Designing a minibinder against Roseiflexus endonuclease V

How can a helix grip a surface made mostly of loops, where aromatic and aliphatic side chains lie among exposed backbone groups and charges of both signs? Covering the nonpolar parts is generally favorable, but polar groups that lose their water need new partners. This site on endonuclease V from Roseiflexus sp. poses that problem for a 65-residue minibinder. All structures and outcomes here are computed predictions, not laboratory measurements.

Target sequence: MDQSFDQPWPTSLAEARAIQQHIRTRIITHDAHGPIRTVAGVDTGYSGDSALAAVVVLAFPSLEVLDYAVARRQIDFPYVPGYLSFREAPAVLDALASLRIAPDLLICDGHGLAHPRRCGIASHLGVLTDLPSIGCAKSLLVGTHEPPPDVRGAWTPLHDQGEVVGAALRTRPGVRPVYVSIGHRVALETAIRFVMACVTRYRLPETTRAADALASHGRIPR

Starting binder: MSEKERIERRIRAVFKPFFREVKELEKEFKRRGLLTPEVQELLEELMYIGYKIKEALLREVRRAR

The predicted pose of the binder on its target:
Amino acid sequence: MDQSFDQPWPTSLAEARAIQQHIRTRIITHDAHGPIRTVAGVDTGYSGDSALAAVVVLAFPSLEVLDYAVARRQIDFPYVPGYLSFREAPAVLDALASLRIAPDLLICDGHGLAHPRRCGIASHLGVLTDLPSIGCAKSLLVGTHEPPPDVRGAWTPLHDQGEVVGAALRTRPGVRPVYVSIGHRVALETAIRFVMACVTRYRLPETTRAADALASHGRIPR
Amino acid sequence: MSEKERIERRIRAVFKPFFREVKELEKEFKRRGLLTPEVQELLEELMYIGYKIKEALLREVRRAR
Repeated sequence: MDQSFDQPWPTSLAEARAIQQHIRTRIITHDAHGPIRTVAGVDTGYSGDSALAAVVVLAFPSLEVLDYAVARRQIDFPYVPGYLSFREAPAVLDALASLRIAPDLLICDGHGLAHPRRCGIASHLGVLTDLPSIGCAKSLLVGTHEPPPDVRGAWTPLHDQGEVVGAALRTRPGVRPVYVSIGHRVALETAIRFVMACVTRYRLPETTRAADALASHGRIPR
Repeated sequence: MSEKERIERRIRAVFKPFFREVKELEKEFKRRGLLTPEVQELLEELMYIGYKIKEALLREVRRAR
């Protein structure tokens, strides 16, 4: 991993946008990953002025929990939609650095390309770590879509500014769709297949469920 | 509760509704088709400036004594 990306975090929105533009130019939107034997769920909870990042590594495709890490960091950036990665990424990077088992793929609770500047948390983290990454969000940030059919694995493209930036994915009948977007080094259709491979009997993939439980409640699901 | 804690709570009470209302204003501009890139940038700067002022006030209270 290239460690040259170690400058301080931004101290203005203009600086934050410049970072996002730089990251955007480095996103790889086609499949450019090695074999995927492990997948990590990534999520962040909040307590006061701190972010608590959780990363849970699952074997793929069995979804057996192999490793996990948490990290806490003081938040030094305001809540502004479209800039949330600056609040969360520092803690997530600390958690990733403390893992014993390196993940081959990140599935982040949040967006990748489905973002105003095409630099959601999944893309931001993917470029900084140079890991293949996918955004799998519970709700929309940008764009519009037709409802996907109420059939497991059905999806419709998510459009923003005349561009496909992701997908609304029906992980199972009767649930609200999740929003899948490219993070880094994974094409959209492949990202959807990875997410569906992590879905069991719940709306959210096991990566998201495990990371959320750890970030929110200190609990490792089995 | 200490006097510092009371003042800090009052500072937060000023800014919590401010941030909420700026977010609601953005939604209103978007619903009406008025959320241009220029307006969006101004609203984002408003959120950021509010944060910086809140944190500066909290920092000054913590230094007081």

The binder's second helix supplies most of the starting interface. Its Tyr48 and Tyr51 meet the target's Thr11 to Leu13 and Asp76 to Pro78 stretches, while its Glu41 and Glu44 pair with target Arg17. From the first helix, Arg12 reaches target Asp49 and Lys23 rests on target Tyr79. Each candidate is made from and compared with the parent, meaning the best design so far. Mutations are always in the binder.

1. What happens with Met47Ser and Tyr51Trp? Met47 only grazes target Tyr79 and Val80, whereas Tyr51 lies against target Asp76, Phe77 and Pro78. Result: the candidate matches the parent in silico and is not kept. Trp51 covers the same residues, Ser47 has no lasting contact, and binder Arg62 gains a salt bridge to target Asp49. The mutations may each be neutral, or they may cancel.

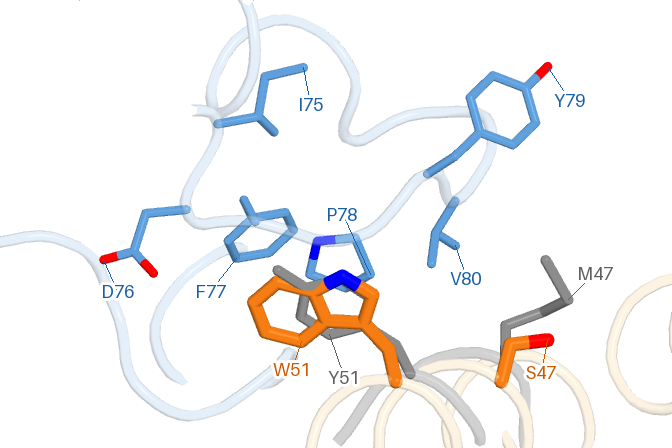
Tyr51Trp and Met47Ser beside target Ile75 to Val80, with old side chains gray, new ones orange and target residues blue. Each close-up shows one of several predicted models, with close polar atoms joined by dashes; the text counts only contacts that most of the models share.

2. How does the binder respond to Glu41Ile with Tyr48Gln? Glu41 pairs with target Arg17. Tyr48 hydrogen-bonds to the backbone of target Thr11 and Ser12, and touches both along with Leu13, Phe77 and Pro78. Result: it underperforms in silico, with no reliably predicted pose. Losing the ring, the salt bridge or both could be responsible.

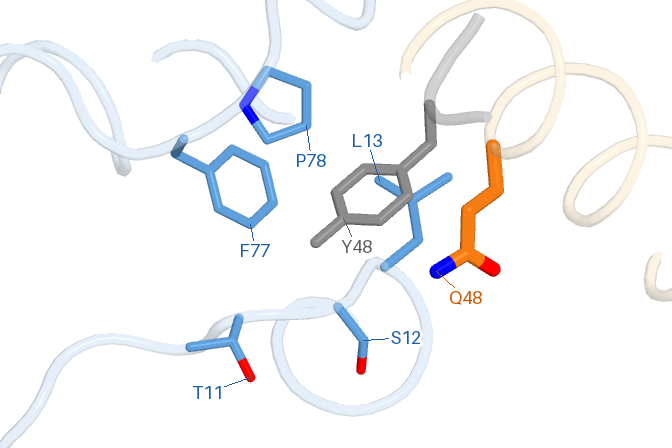
Tyr48Gln with target Thr11, Ser12, Leu13, Phe77 and Pro78.

3. What if Tyr51Trp comes with Glu21Gln and Met47Ile? Tyr51 sits on target Asp76 to Pro78, Glu21 has no steady partner, and Met47 brushes target Tyr79 and Val80. Result: this candidate outperforms the parent in silico and replaces it. Trp51 keeps the tyrosine's partners and Ile47 settles against target Val80, although binder Lys23 leaves target Tyr79. Candidate 1 also had Trp51, so the difference between them lies at position 47 or 21. Nonpolar packing between isoleucine and valine is the likelier explanation.

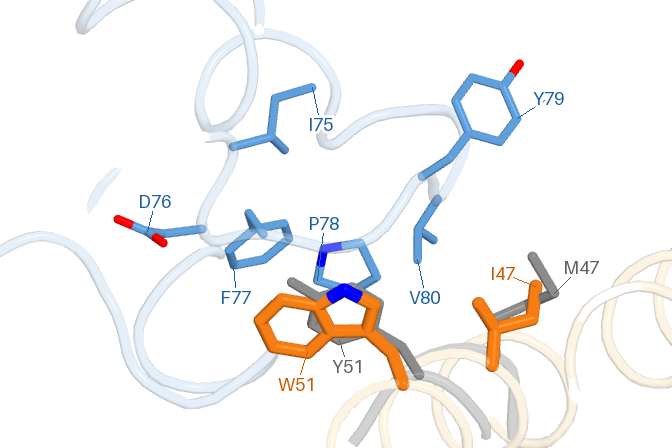
Tyr51Trp and Met47Ile along target Ile75 to Val80.

4. How does the new parent take Leu34Met, Val39Ala, Ile47Ser and Ile49Thr? Of the four old residues, only Ile47 engages the target, at Val80. Result: in silico, the candidate underperforms. None of the replacements holds a target contact. Small, polar serine plausibly gives up useful packing, though the other mutations could affect the binder's own fold.

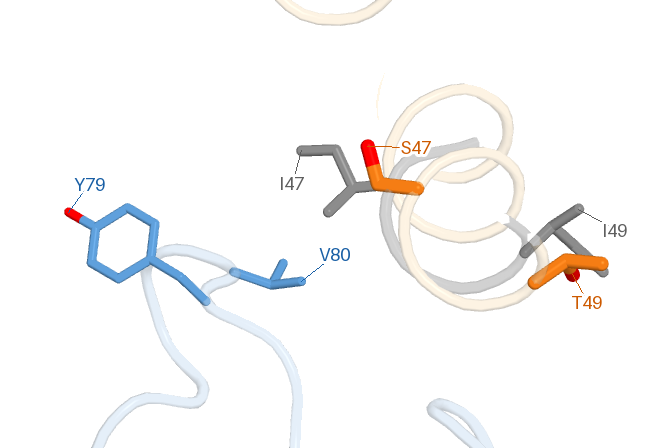
Ile47Ser and Ile49Thr, shown with target Tyr79 and Val80.

5. What do Glu44Asp, Tyr48Trp and Ala56Ser do together? In this parent, Glu44 touches target Val80, Tyr48 bonds to the backbone of target Thr11 and Ser12, and Ala56 has no target partner. Result: the two designs tie in silico, and the parent stays. Asp44 still reaches Val80. Trp48 lacks the hydrogen bonds but covers target Thr11 to Leu13, Phe77 and Pro78, so its broader ring may compensate.

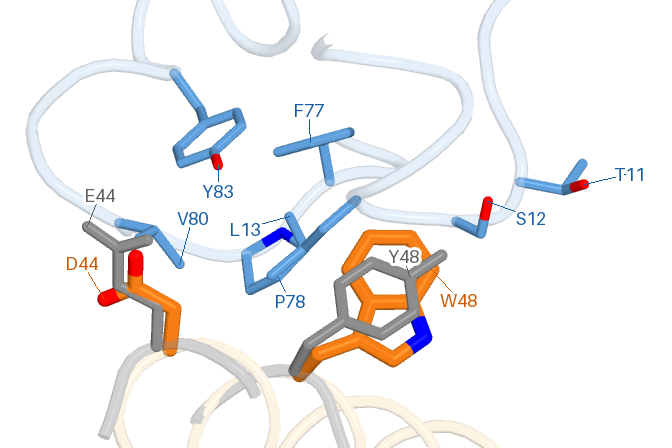
Tyr48Trp and Glu44Asp with target Thr11 to Leu13, Phe77, Pro78, Val80 and Tyr83.

6. What follows from Leu34Phe, in the binder's loop, and Ile49Thr, in its second helix? Neither old residue steadily contacts the target. Result: performance in silico is essentially unchanged, and neither mutation is retained. The new residues also stay off the target. Ile49Thr now looks a less likely cause of candidate 4's decline.

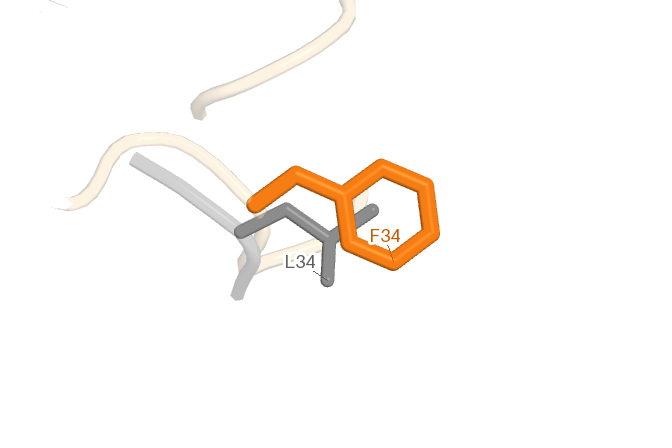
Leu34Phe, with no target residue near enough to draw.

7. How does Tyr48Trp fare alongside Lys54Glu? Tyr48 bridges the two target stretches, while Lys54 has no regular partner there. Result: the candidate runs level with the parent in silico and is set aside. Trp48 again spans both stretches without the backbone hydrogen bonds, Glu54 stays free, and binder Glu45 loses touch with target Leu13. Those bonds appear dispensable when a large ring fills the space.

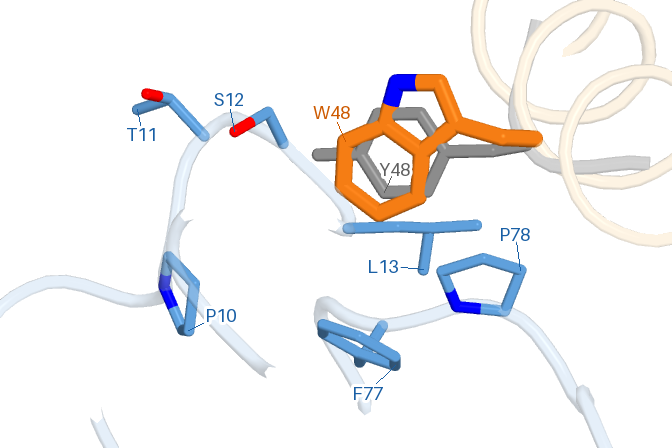
Tyr48Trp amid target Pro10 to Leu13, Phe77 and Pro78.

8. What is the effect of Tyr48Gly with Trp51Tyr? Both old rings touch target Phe77 and Pro78, with Tyr48 also reaching Ser12 and Leu13, and Trp51 reaching Asp76. Result: the candidate underperforms by a wide margin in silico and cannot be placed with confidence. Glycine removes a side chain and tends to destabilize helices, but the smaller ring at 51 may share the blame.

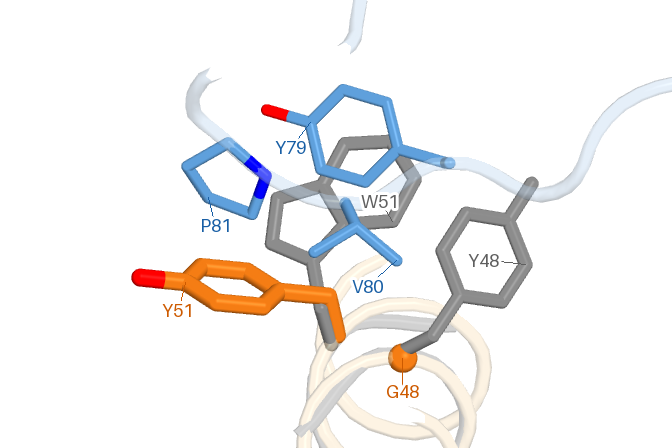
Tyr48Gly and Trp51Tyr, with the parent overlaid on the new pose near target Tyr79, Val80 and Pro81.

9. What about Glu45Val and Trp51Lys? Glu45 leans on target Leu13, and Trp51 on target Asp76 to Pro78. Result: this pair underperforms severely in silico, leaving no trustworthy pose. A flexible, charged lysine is probably a poor substitute for a flat ring against phenylalanine and proline, although Val45 may contribute.

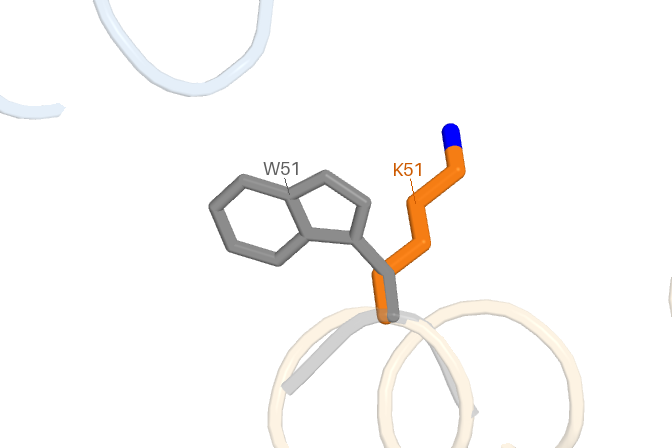
Trp51Lys, with the parent overlaid on the new pose and no target residue within drawing range.

10. Where do Arg12His and Tyr48Arg lead? Arg12 forms a salt bridge with target Asp49, and Tyr48 lies against target Ser12, Leu13, Phe77 and Pro78. Result: the parent far outperforms this candidate in silico, and the new pose is too uncertain to read. Histidine probably weakens the ion pair, while arginine brings a long, charged chain to a partly nonpolar patch. Their effects cannot be separated.

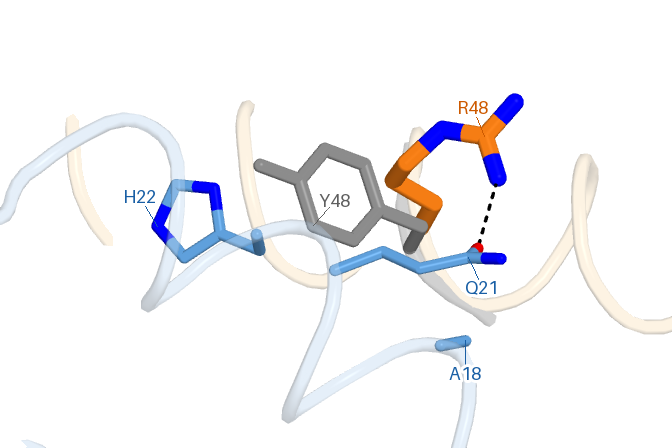
Tyr48Arg, with the parent superimposed on the new pose near target Ala18, Gln21 and His22.

11. What comes of Glu38Arg with Trp51Tyr? Glu38 has no stable target contact, while Trp51 covers target Asp76 to Pro78. Result: the candidate underperforms in silico. Tyr51 keeps those partners and adds hydrogen bonds to the backbone of target Ile75 and Phe77. Arg38 finds no partner, and binder Glu45 leaves target Leu13. Tryptophan's larger surface seems worth more here than the added bonds.

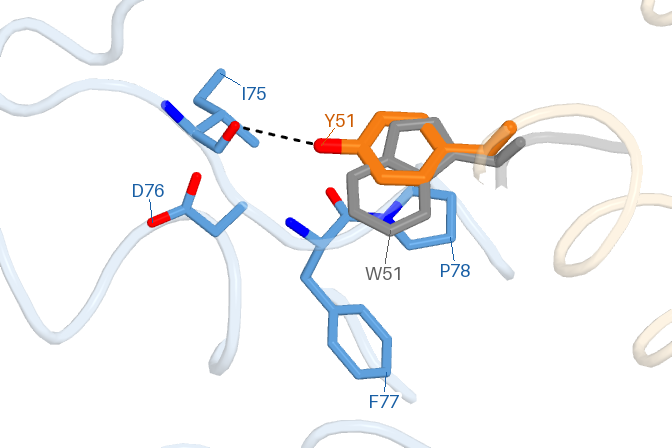
Trp51Tyr beside target Ile75, Asp76, Phe77 and Pro78.

12. How do Glu44Ile and Tyr48Asp affect the design? Glu44 touches target Val80, and Tyr48 spans the two target stretches. Result: the candidate holds even in silico, so the parent remains. Ile44 keeps the Val80 contact, and Asp48 touches target Leu13 and bonds to its backbone, but the pose shifts. Binder Arg12 switches from target Asp49 to Asp76, binder Lys16 takes over Asp49, and binder Phe19 meets target Pro78. Meanwhile binder Glu45 and Trp51 lose Leu13 and Asp76, respectively. This rearrangement may offset the missing ring.

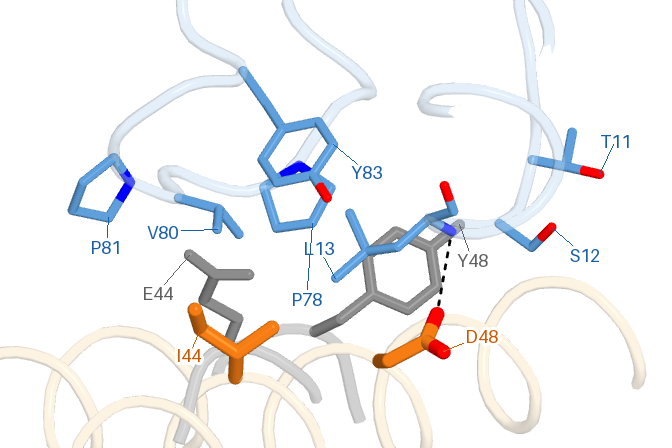
Tyr48Asp and Glu44Ile with target Thr11 to Leu13, Pro78, Val80, Pro81 and Tyr83.

13. What happens under Phe18Leu, Glu26Arg, Leu43Ile and Ile47Thr? Among the old residues, Ile47 alone has a steady partner, target Val80. Result: the candidate is on a par with the parent in silico and is not adopted. Thr47 still meets Val80, and binder Glu41 and Glu44 gain packing against target Arg17 and Tyr83, respectively. Threonine branches like isoleucine, and its methyl group may preserve a contact that serine cannot.

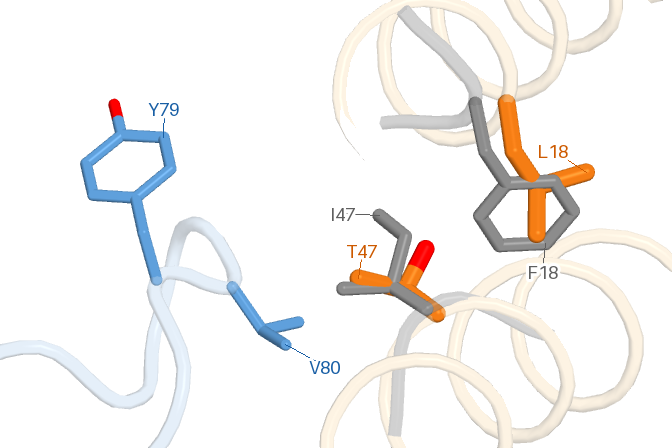
Ile47Thr and Phe18Leu, shown with target Tyr79 and Val80.

14. And with Glu26Arg, Leu34Met, Ile47Ser and Arg59Glu? Again the only direct contact involved is between Ile47 and target Val80. Result: this combination underperforms in silico. Ser47 merely skims Val80, and the other three stay off the target. The echo of candidate 4 supports a branched side chain at 47, though both candidates also carry Leu34Met.

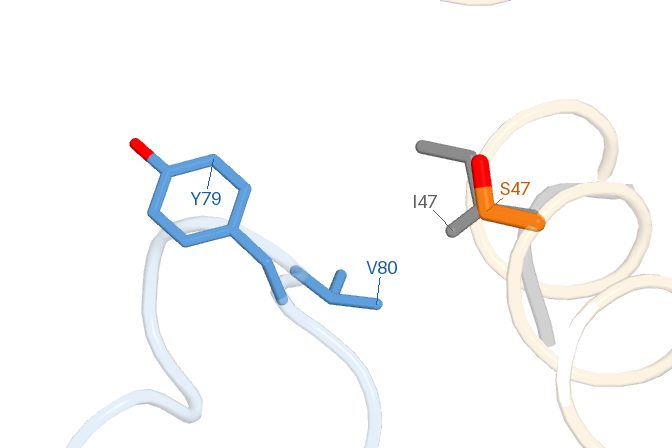
Ile47Ser next to target Tyr79 and Val80.

15. What does pairing Glu41Arg with Tyr48Trp do? Glu41 forms a salt bridge with target Arg17, and Tyr48 bonds to the backbone of target Thr11 and Ser12. Result: the candidate slightly outperforms the parent in silico, and both mutations carry forward. Trp48 covers target Thr11 to Leu13, Phe77 and Pro78, while Arg41 hardly reaches Arg17. Trp48 brought no gain in candidates 5 and 7, and the contacts do not clearly explain this small one.

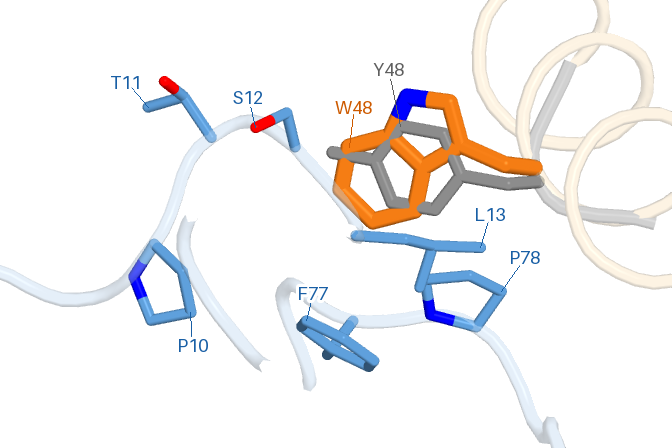
Tyr48Trp against target Pro10 to Leu13, Phe77 and Pro78.

16. How do Glu26Arg, Pro37Glu, Glu38Arg and Glu55Gln play out? Glu26 is in the first helix and the rest are in the second, all without steady target contacts. Result: outperforming the parent in silico, this candidate takes its place. The new residues do not engage the target either, so contacts offer no explanation. Altered overall charge or helix stability is possible, but no single mutation can be credited.

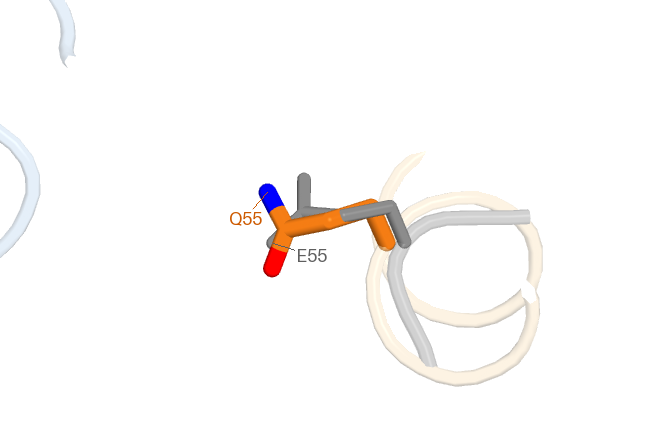
Glu55Gln, with no target residue close enough to show.

17. What if Arg41Glu is combined with Trp51Val? Arg41 now touches target Arg17 and lies near the like charges of both Arg17 and Arg117, while Trp51 covers target Asp76 to Pro78. Result: the candidate underperforms heavily in silico. Val51 reaches only Pro78, and binder Arg12 and Ile47 lose target Asp49 and Val80. Binder Glu41 and Glu45 gain salt bridges to target Arg17, binder Glu44 gains one to Arg117, and binder Lys52 meets Pro78. The added ion pairs apparently cannot repay the lost packing.

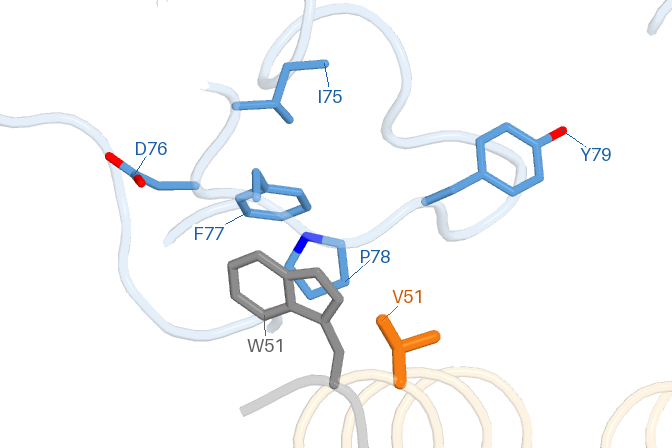
Trp51Val alongside target Ile75 to Tyr79.

18. What do Arg6Glu, Thr36Ser, Glu44Asp and Trp48Ile bring? Arg6 and Thr36 lack target partners. Glu44 pairs with target Arg17, touches Val80 and hydrogen-bonds to Tyr83, while Trp48 spans both target stretches. Result: in silico the candidate greatly underperforms, and no dependable pose emerges. Since Asp44 was tolerated in candidate 5, losing the ring at 48 is the leading suspect, although Glu44 has more to lose in this parent.

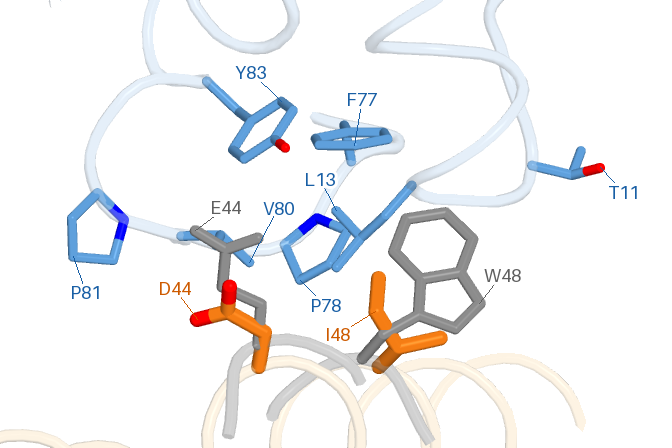
Trp48Ile and Glu44Asp with target residues including Thr11, Leu13, Phe77, Pro78, Val80 and Tyr83.

The best design overall is candidate 16, which far outperforms the starting binder in silico, with an interface predicted at moderate confidence. It carries Glu21Gln, Glu26Arg, Pro37Glu, Glu38Arg, Glu41Arg, Met47Ile, Tyr48Trp, Tyr51Trp and Glu55Gln.

Its sequence: MSEKERIERRIRAVFKPFFRQVKELRKEFKRRGLLTERVQRLLEELIWIGWKIKQALLREVRRAR

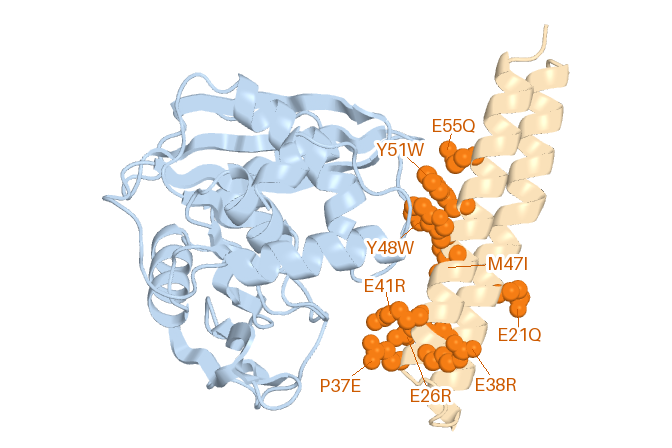
The whole final complex, with the target pale blue, the binder pale orange and side chains that differ from the start as orange spheres.

What, then, does this target want? The predictions favor a helix that presents two broad aromatic rings to target Phe77 and Pro78. At binder position 51 they favor tryptophan, since candidates replacing it with tyrosine, valine or lysine all underperform, albeit alongside other mutations. At 48, tryptophan or tyrosine links this patch to target Thr11 to Leu13. Next door, position 47 suits a branched side chain against target Val80, with isoleucine in the best design and threonine tolerated.

Around this core, the best model places binder Arg12 and Arg62 against target Asp49, and binder Glu44 against target Arg17 and Tyr83. This polar rim looks more adaptable: position 44 can accept aspartate or isoleucine in some settings, and 41 needs no salt bridge. The predictions argue against serine at 47 and against glycine, glutamine, arginine or isoleucine at 48, where aspartate only breaks even in a shifted pose. Above all, they disfavor trading the tryptophan surface at 51 for extra hydrogen bonds or salt bridges.